# Reading a nanobody interface on an FMN reductase

A tryptophan on a helix marks this site on an NAD(P)H-dependent FMN reductase from Actinomycetes, with strand edges and charged side chains nearby. The binder is a nanobody. Every structure and outcome here is a computer prediction, not a laboratory measurement.

Target: MDDWPRMAIIVDGPDPAGRAVADWLADLACHRHGIEADLLDLGAAGLPEVADRHVPTPPAVRDLAPWLAVAAGFVVVVPPRSPASLENAVVWWGPGWRGKPVAFASPAPNPDRLPALRRLRDLFTAAHAVLVDEVVGFRDPRREERAARVLDELAALATGSSTQQRKE

Starting nanobody: QVQLVESGGGLVQAGGSLRLSCAASGSTSRIIVMGWYRQAPGKERELVAAIFSGSGRTYYADSVKGRFTISRDNAKNTVYLQMNSLKPEDTAVYYCAALLFGSAKLYWGQGTQVTVSS

Here is the predicted structure of the unmutated complex.
């Protein structure tokens, strides 16, 4: 067993509300023992925003793939409208998601009702990711408690049920 | 923004050693991981080794485990790749790369040639 599981908090594009959620999660995770969290804003990666599945994998996707593979789990910040680039990223890194725990957070007031969340859940399920059911709503008065539960679940799933690390 | 400057490449006989250096400047406090990629002629660029700033956790490609060691001097914002027991198949252009907190953009150095002769 190497070090603590590394989690990637993924946000796409220059959505200020989504970025605020991502920043908040990163700060909360930074104060937790047993997790290392990285914030990855896909908007800066130069990923194609228009899907063309007839072209080879872009170099930016290929070069970034090992860093995603190192991540033990993910929190995806879901905007009110899911941009094609985020959905395309799930498709491009298809095998890389397999078996990885994925949780969701959103700046939206009722994130469970977002069509974007439903679509992303479908894409990650098709990629064989392990989805955490609880969604972290940034506007929820108990968002810190929910985030803590979600991060604990991600860490537990990421370590493959190593009870020694989870109990500490 | 970061700038990465590599040094230490060269020609060496099989079984020999080289030490690569990568000095980072700019927004270096935001770097979460630095590493080395390599690209041999006709092949895709591949990650060889990486070191995370916070934990110091390291990663190595299977082909270099036990022979290469990555290390970091935090005071100098410099990452080193000690390459021992070099083989002709290690011949490649080696690129330093960095990923910064809050971005999925990789920053790249200019590359340094490593040539291992038999």
């Amino acid at each position: 067993m190497d070090d603590w599981p590394r989690m990637a908090i993924i946000v796409d594009g220059p959505d200020p509300a989504g970025r605020a959620v991502a920043d908040w999660l990163a700060d909360l995770a930074c104060h937790r023992h047993g997790i290392e969290a990285d914030l990855l804003d896909l908007g800066a990666a130069g990923l194609p925003e228009v899907a063309d599945r007839h072209v080879p994998t872009p170099p930016a996707v290929r070069d970034l793939a090992p860093w995603l593979a190192v991540a033990a789990g993910f929190v995806v910040v879901v905007p009110p409208r899911s941009p094609a680039s985020l959905e395309n990223a799930v498709v491009w890194w298809g095998p890389g998601w397999r078996g990885k725990p994925v949780a969701f957070a959103s700046p939206a007031p009722n994130p469970d009702r977002l069509p974007a969340l439903r679509r992303l859940r479908d894409l990650f399920t098709a990629a064989h990711a392990v989805l955490v059911d609880e969604v972290v709503g940034f506007r929820d008065p108990r968002r810190e408690e929910r985030a803590a539960r979600v991060l604990d679940e991600l860490a537990a799933l990421a370590t493959g049920s190593s009870t020694q690390q989870r109990k500490e | 923004q970061v700038q990465l400057v590599e040094s230490g490449g060269g020609l060496v006989q099989a079984g020999g050693s080289l030490r690569l250096s990568c000095a980072a400047s700019g927004s270096t406090s935001r770097i979460i991981v630095m590493g080395w990629y390599r690209q041999a002629p006709g092949k895709e660029r591949e990650l060889v080794a990486a070191i995370f700033s916070g934990s110091g956790r390291t990663y190595y490609a299977d082909s270099v485990k036990g022979r290469f060691t990555i290390s970091r001097d935090n005071a100098k914002n410099t990452v080193y790749l000690q390459m021992n027991s070099l083989k002709p198949e290690d011949t490649a252009v080696y690129y330093c790369a960095a990923l910064l907190f809050g971005s999925a953009k990789l920053y790249w150095g200019q590359g340094t040639q490593v040539t291992v002769s038999s």

Numbering is sequential along each chain, with no antibody scheme. The tryptophan is target Trp67. Substitutions are always in the nanobody, and each design is built on and compared with the running best, initially the starting sequence.

## Design 1: Phe52Arg and Lys105Gln

In CDR2, Phe52 rests against target Arg6 and Val70; in CDR3, Lys105 touches target Ala44. What happens when the positive charge changes loops?

Result: The pair is predicted to weaken binding. Arg52 forms a salt bridge with target Asp38 but sits close to target Arg6, where repulsion may offset the gain. Gln105 only grazes target Ala44.

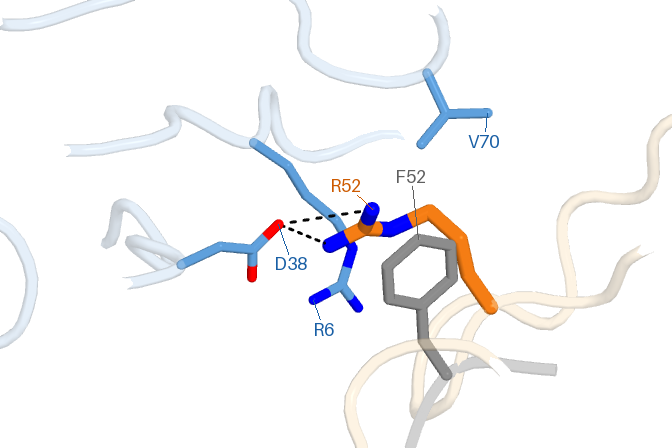
Phe52Arg beside Arg6, Asp38 and Val70, with the old side chain gray, the new one orange and target residues blue. Only one of the repeated predictions is pictured each time, with dashes for its possible hydrogen bonds; a bond that most other predictions lack is treated as absent in the text.

## Design 2: Val33Ile, Tyr59Trp and Gly102Trp

Val33 in CDR1 touches target Trp67, Tyr59 in CDR2 touches target Val70, and Gly102 in CDR3 makes a backbone hydrogen bond with target Leu39. How do larger residues fare?

Result: The set is predicted to be damaging. Ile33 and Trp59 keep the same partners. Trp102 reaches target Val11, Arg19 and Leu39 but lacks the backbone bond, a possible cost.

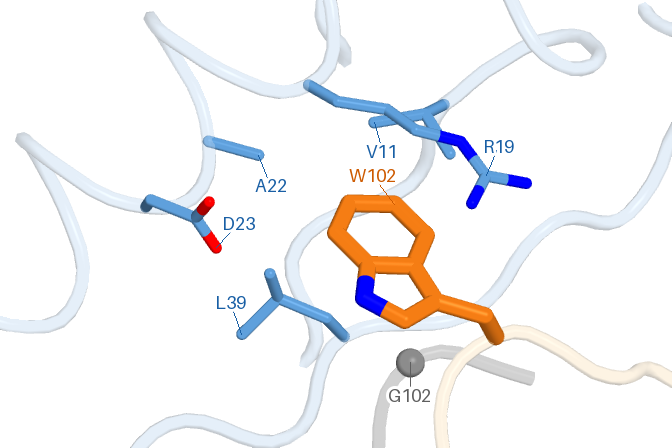
Gly102Trp with target Val11, Arg19, Ala22, Asp23 and Leu39.

## Design 3: Tyr59Arg, Leu99Gly and Ser103Gln

Tyr59 meets target Val70. In CDR3, Leu99 lies against target Leu40 and Trp67, while Ser103 skims the target around Asp41. What follows from replacing all three?

Result: Predicted binding weakens greatly, and the nanobody cannot be placed reliably. Losing the nonpolar surface of Leu99 is one plausible cause.

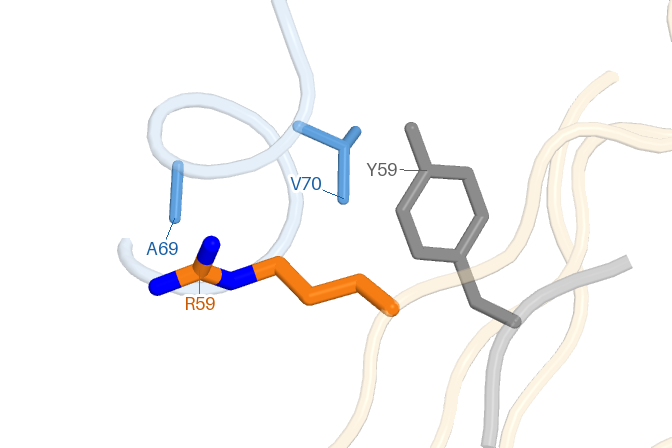
Tyr59Arg with target Ala69 and Val70.

## Design 4: Phe101Met and Gly102Tyr

Phe101 in CDR3 touches target Asp38 and Leu39, and Gly102 bonds to the backbone of target Leu39. What does shifting the aromatic ring along by one position do?

Result: This is predicted to strengthen binding, and design 4 becomes the running best, carrying both substitutions forward. Met101 stays against target Leu39. Tyr102 keeps the backbone bond, nestles among target Val11, Arg19, Ala22, Asp23 and Leu39, and hydrogen-bonds to Asp23 and the Arg19 backbone. A ring with a polar tip probably suits this partly nonpolar pocket, though Met101 may also contribute.

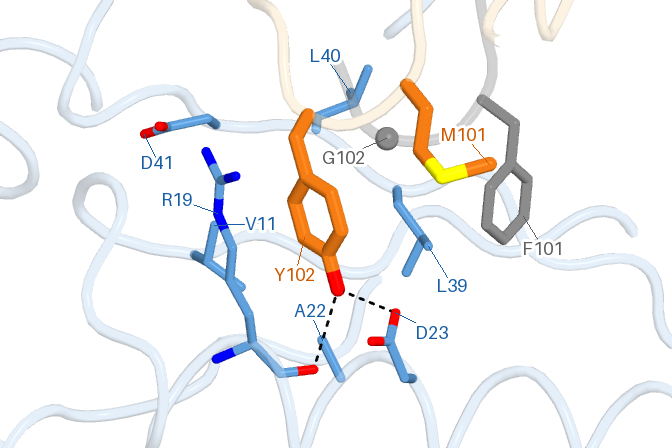
Gly102Tyr and Phe101Met with target Val11, Arg19, Ala22, Asp23 and Leu39 to Asp41.

## Design 5: Thr28Ile, Met101Asn and Tyr102Gly

Thr28 in CDR1 has no lasting target contact, Met101 touches target Leu39, and Tyr102 fills the pocket by target Asp23. How does the interface respond?

Result: The substitutions are predicted to be very damaging. Ile28 stays clear of the target, while Asn101 and Gly102 bond to the backbone of target Leu39. Those bonds apparently cannot make up for an empty pocket.

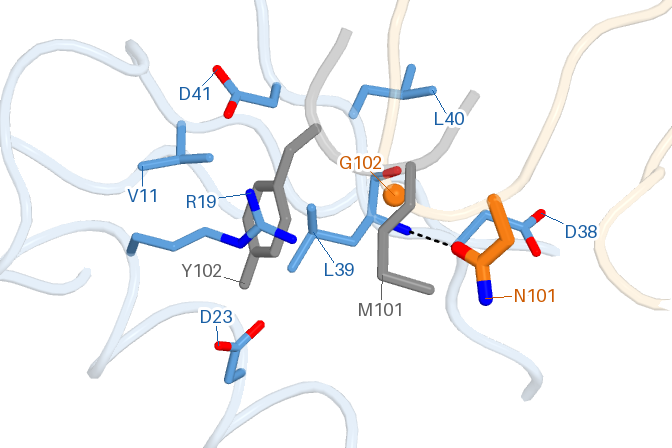
Tyr102Gly and Met101Asn with target residues including Arg19, Asp23 and Leu39.

## Design 6: Phe52Ile and Arg57Pro

In the running best, Phe52 touches target Arg6, Asp38 and Trp67. Arg57, also in CDR2, leans on target Trp4 and bonds to its backbone. What do compact nonpolar residues bring?

Result: Weaker binding is predicted. Ile52 retains only target Arg6, and Pro57 makes no lasting contact. Both seem too short to reach the old partners.

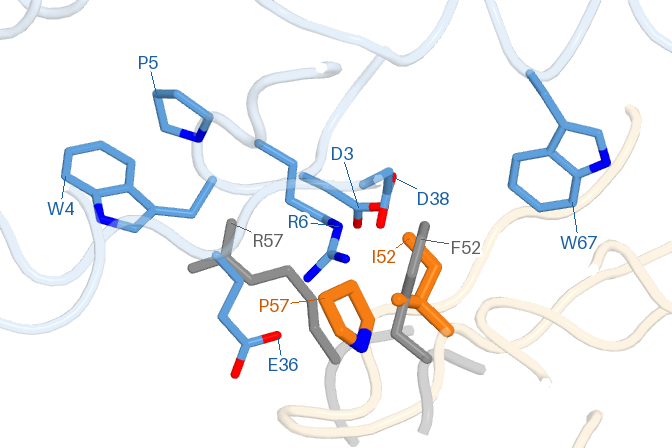
Phe52Ile and Arg57Pro with target residues including Trp4, Arg6, Asp38 and Trp67.

## Design 7: Tyr59Ile and Tyr102Leu

Tyr59 touches target Val70, and Tyr102 hydrogen-bonds to target Arg19 and Asp23. How do aliphatic side chains compare?

Result: Together they are predicted to weaken binding, although Ile59 adds a contact with target Trp67. Leu102 touches target Arg19 and Leu39 and keeps the backbone bond, but loses the hydroxyl's bonds, which likely matters.

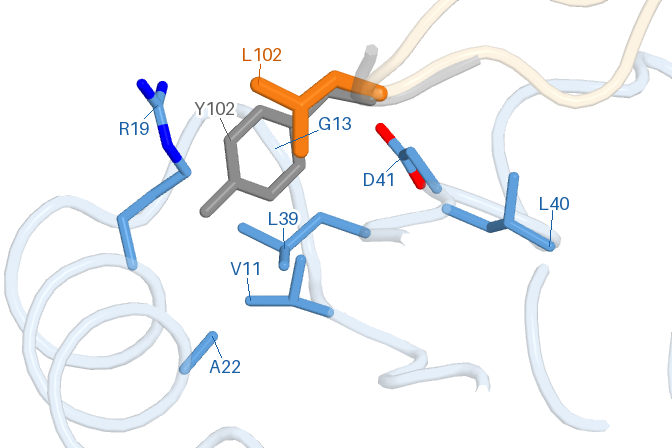
Tyr102Leu with target residues including Val11, Arg19, Ala22 and Leu39.

## Design 8: Ile32Val, Phe52Met and Tyr102Gln

Ile32 in CDR1 touches target Asp38, as does Phe52, which also meets target Arg6 and Trp67. Tyr102 occupies its pocket. What comes of a substitution in every CDR?

Result: The combination is predicted to be severely damaging, and no dependable complex emerges. Removing both rings may be responsible, but the effects cannot be separated.

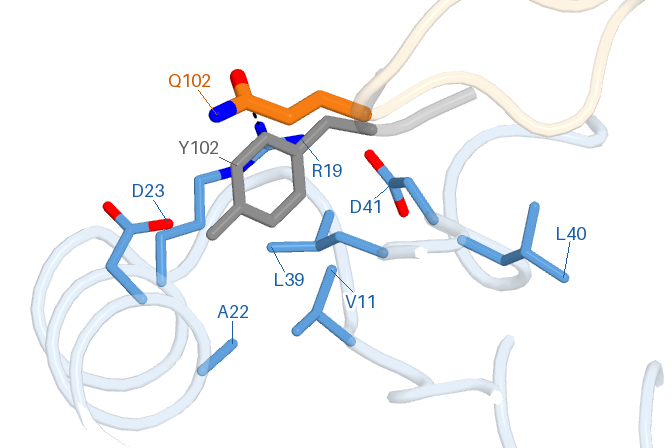
Tyr102Gln with target residues including Arg19, Asp23 and Leu39.

## Design 9: Tyr59Gly and Tyr102Leu

Tyr59 covers target Val70, while Tyr102 reaches target Ala22 and Asp23. What if one side chain disappears and the other shrinks?

Result: Binding is predicted to weaken. Gly59 loses touch with the target, and Leu102 again falls short of target Ala22 and Asp23. The loss is in the same broad range as design 7, hinting that the shared Tyr102Leu contributes.

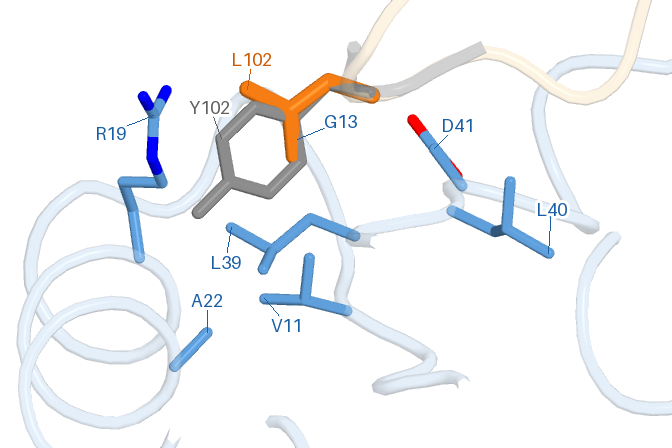
Tyr102Leu with target residues including Gly13, Arg19, Ala22 and Leu39.

## Design 10: Arg30Ser, Met101Gln and Tyr102Gly

Arg30 in CDR1 sits near the like charge of target Arg19. Met101 touches target Leu39, and Tyr102 fills the adjoining pocket. What is the net effect?

Result: The prediction is for much weaker binding. Ser30 removes the charge pairing, and Gln101 touches target Leu39 and bonds to its backbone. Gly102 keeps only its backbone bond, so the vacant pocket probably outweighs any gains.

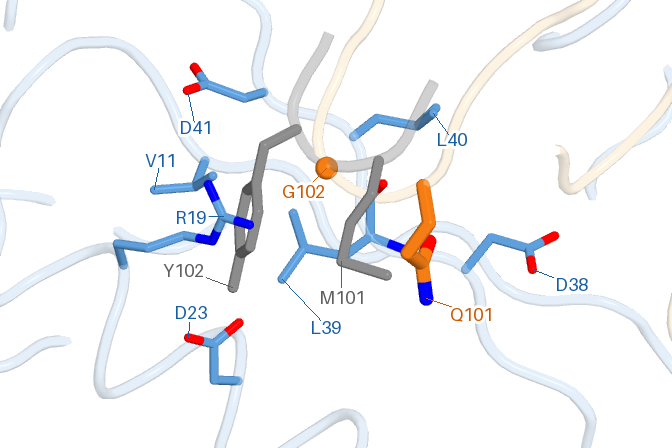
Tyr102Gly and Met101Gln with target residues including Arg19, Asp23 and Leu39.

## Design 11: Ile32Gly and Tyr59Ile

Ile32 lies against target Asp38, and Tyr59 against target Val70. How does trimming both play out?

Result: It is predicted to be highly damaging. Ile59 still touches target Val70, but Gly32 makes no stable contact, and Met101 leaves target Leu39. Ile32 may help brace CDR3, although this design does not isolate it.

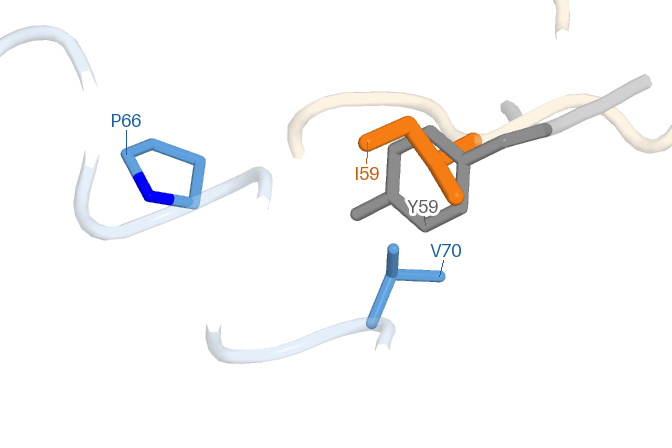
Tyr59Ile with target Pro66 and Val70.

## Design 12: Leu99Val, Leu100Lys and Tyr102Trp

Leu99 touches target Leu40 and Leu64, Leu100 brushes target Leu39, and Tyr102 bonds to target Arg19 and Asp23. How does this reshaped CDR3 fare?

Result: Binding is predicted to weaken sharply. Val99 trades its leucine partners for target Trp67, and Lys100 remains marginal. Trp102 fills much of the pocket without the hydroxyl's bonds, suggesting that bulk alone is insufficient.

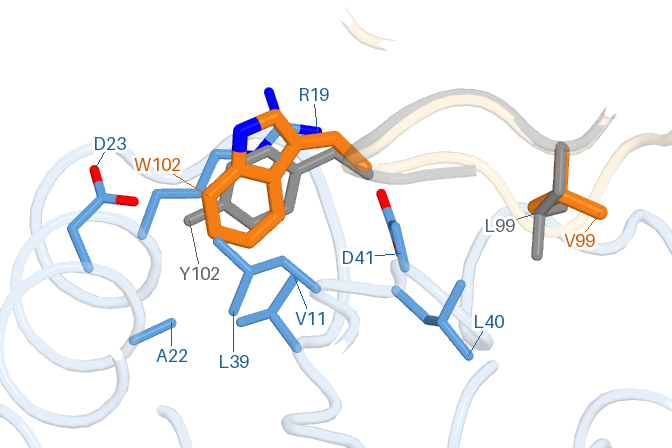
Tyr102Trp and Leu99Val with target residues including Arg19, Asp23, Leu39 and Leu40.

## Design 13: Tyr102Phe, Ala104Tyr and Leu106Arg

Along CDR3, Tyr102 bonds to target Asp23, Ala104 touches target Leu42 and Ala45, and Leu106 meets target Asp63. What happens with a hydroxyl removed, a ring added and a charge introduced?

Result: The trio is predicted to be very damaging, leaving the binding geometry uncertain. The lost hydroxyl or crowding at 104 or 106 could each play a part.

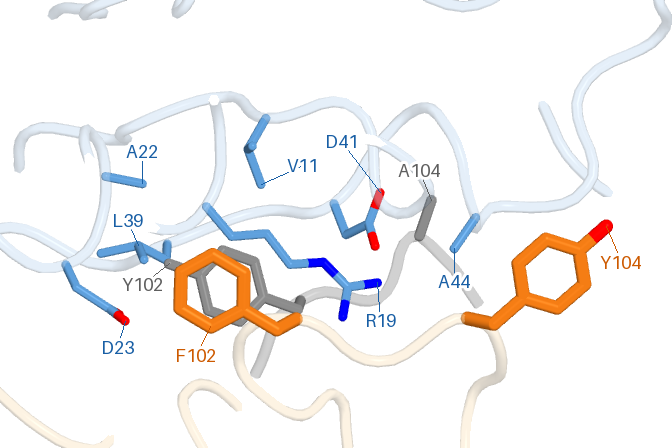
Tyr102Phe and Ala104Tyr with target residues including Asp23, Leu39, Asp41 and Ala44.

## Design 14: Ser55Tyr, Arg57Trp and Leu106His

Ser55 in CDR2 hydrogen-bonds to target Glu36, Arg57 lies along target Trp4, and Leu106 touches target Asp63. How are rings received at these positions?

Result: They are predicted to weaken binding greatly. With no trustworthy placement of the nanobody, crowding is only a guess.

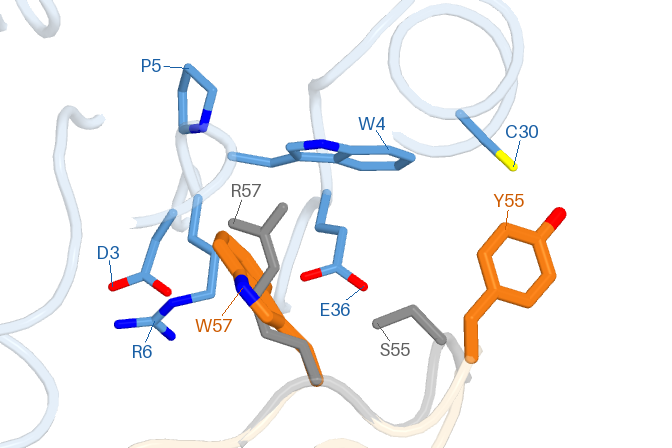
Arg57Trp and Ser55Tyr, laid onto the earlier design's pose, with target residues including Trp4, Arg6 and Glu36.

## Design 15: Phe52Leu, Leu100Ile and Leu106Met

Phe52 spans target Arg6, Asp38 and Trp67, Leu100 grazes target Leu39, and Leu106 adjoins target Asp63. What do these nonpolar exchanges do?

Result: Mild as they look, they are predicted to be severely damaging. The model settles on no reliable arrangement, so contacts cannot explain the loss.

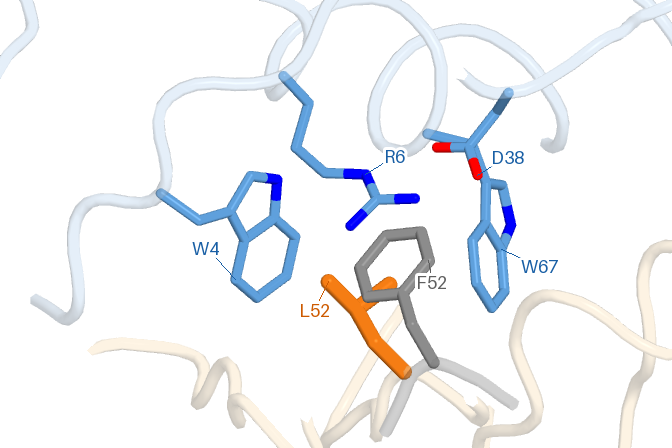
Phe52Leu with target Trp4, Arg6, Asp38 and Trp67.

## Design 16: Arg57Leu and Tyr102Val

Arg57 bonds to the backbone of target Trp4, and Tyr102 to target Arg19, Asp23 and Leu39. How do smaller nonpolar residues compare?

Result: The pair is predicted to weaken binding. Leu57 touches target Trp4 without bonding to it. Val102 meets target Arg19, Leu39 and Asp41, and its backbone bond shifts to Asp41. The missing side-chain hydrogen bonds are a likely cost.

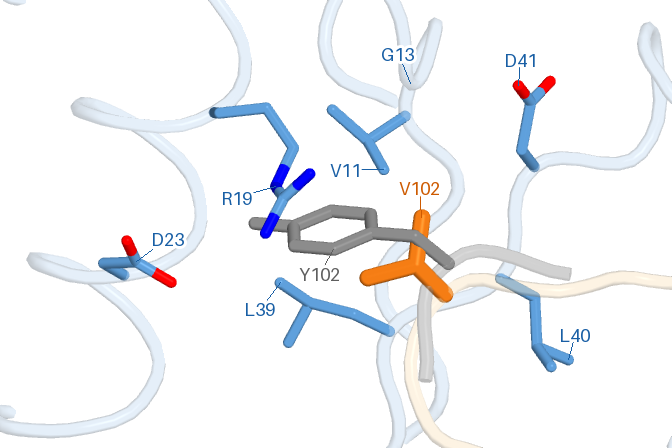
Tyr102Val with target residues including Arg19, Asp23, Leu39 and Asp41.

## Design 17: Tyr59Trp and Leu106Tyr

Tyr59 touches target Val70, and Leu106 touches target Asp63. What does extra aromatic surface do along this helix?

Result: A large loss of binding is predicted. Both new residues keep the old partners, while Arg57 loses its bond to target Trp4. These contacts do little to explain so large a drop.

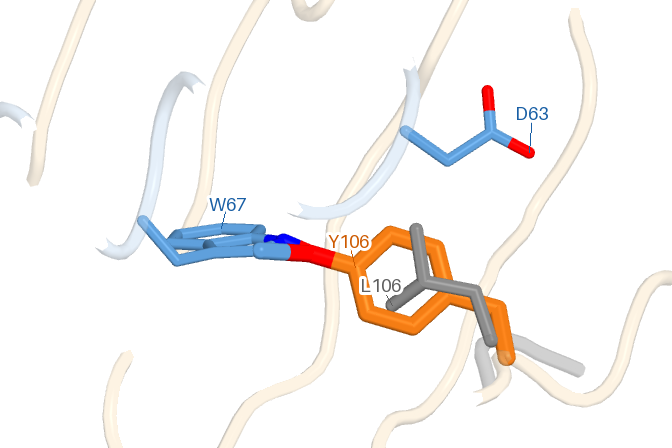
Leu106Tyr with target Asp63 and Trp67.

## Design 18: Val33Ser, Arg57Glu and Tyr59Met

Val33 touches target Trp67, Arg57 bonds to the backbone of target Trp4, and Tyr59 meets target Val70. What follows from a charge reversal and slimmer side chains?

Result: The set is predicted to strengthen binding greatly and becomes the running best. Glu57 forms a salt bridge with target Arg6, to which Ser55 now also hydrogen-bonds. Ser33 stays against target Trp67, and Met59 touches both Trp67 and Val70. Charge complementarity and a flexible fit against the helix are plausible reasons, but no substitution can be credited alone.

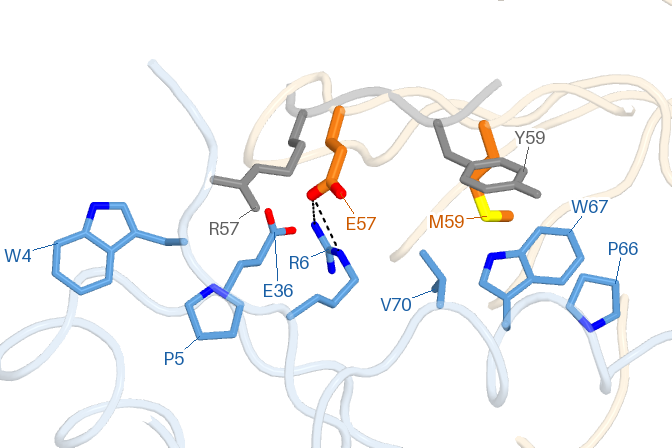
Arg57Glu and Tyr59Met with target residues including Trp4, Arg6, Trp67 and Val70.

## What this target wants

Design 18 is the best overall, with a confidently modelled interface and far stronger predicted binding than the start. It carries Val33Ser, Arg57Glu, Tyr59Met, Phe101Met and Gly102Tyr.

Final nanobody: QVQLVESGGGLVQAGGSLRLSCAASGSTSRIISMGWYRQAPGKERELVAAIFSGSGETMYADSVKGRFTISRDNAKNTVYLQMNSLKPEDTAVYYCAALLMYSAKLYWGQGTQVTVSS

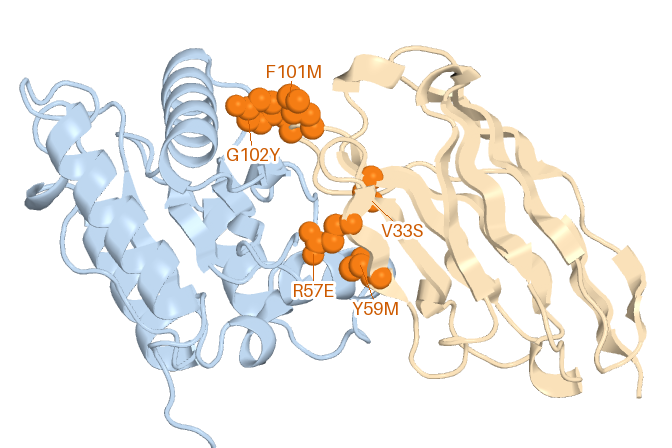
The final complex, with the target pale blue, the binder pale orange and side chains that differ from the start as orange spheres.

The predictions favor tyrosine at nanobody position 102, its ring in the pocket beside target Leu39 and its hydroxyl reaching target Arg19 and Asp23. Every design replacing it fares worse, though always alongside other substitutions. The backbones of Tyr102 and Ser103 pair with target Leu39 and Asp41, with Met101 and Ile32 touching the same strand.

Around target Trp67, the predictions favor nonpolar contact from nanobody Phe52, Met59, Leu99 and Leu106, with a small Ser33. They also favor opposite charges: nanobody Glu57 faces target Arg6, while framework Glu44 and Arg45 pair with target Arg62 and Asp63.

The choices to avoid, all judged in combination, are a positive charge at 52 beside target Arg6, loss of the Phe52 ring, glycine at 32, 99 or 102, tryptophan at 59, and replacing Leu106.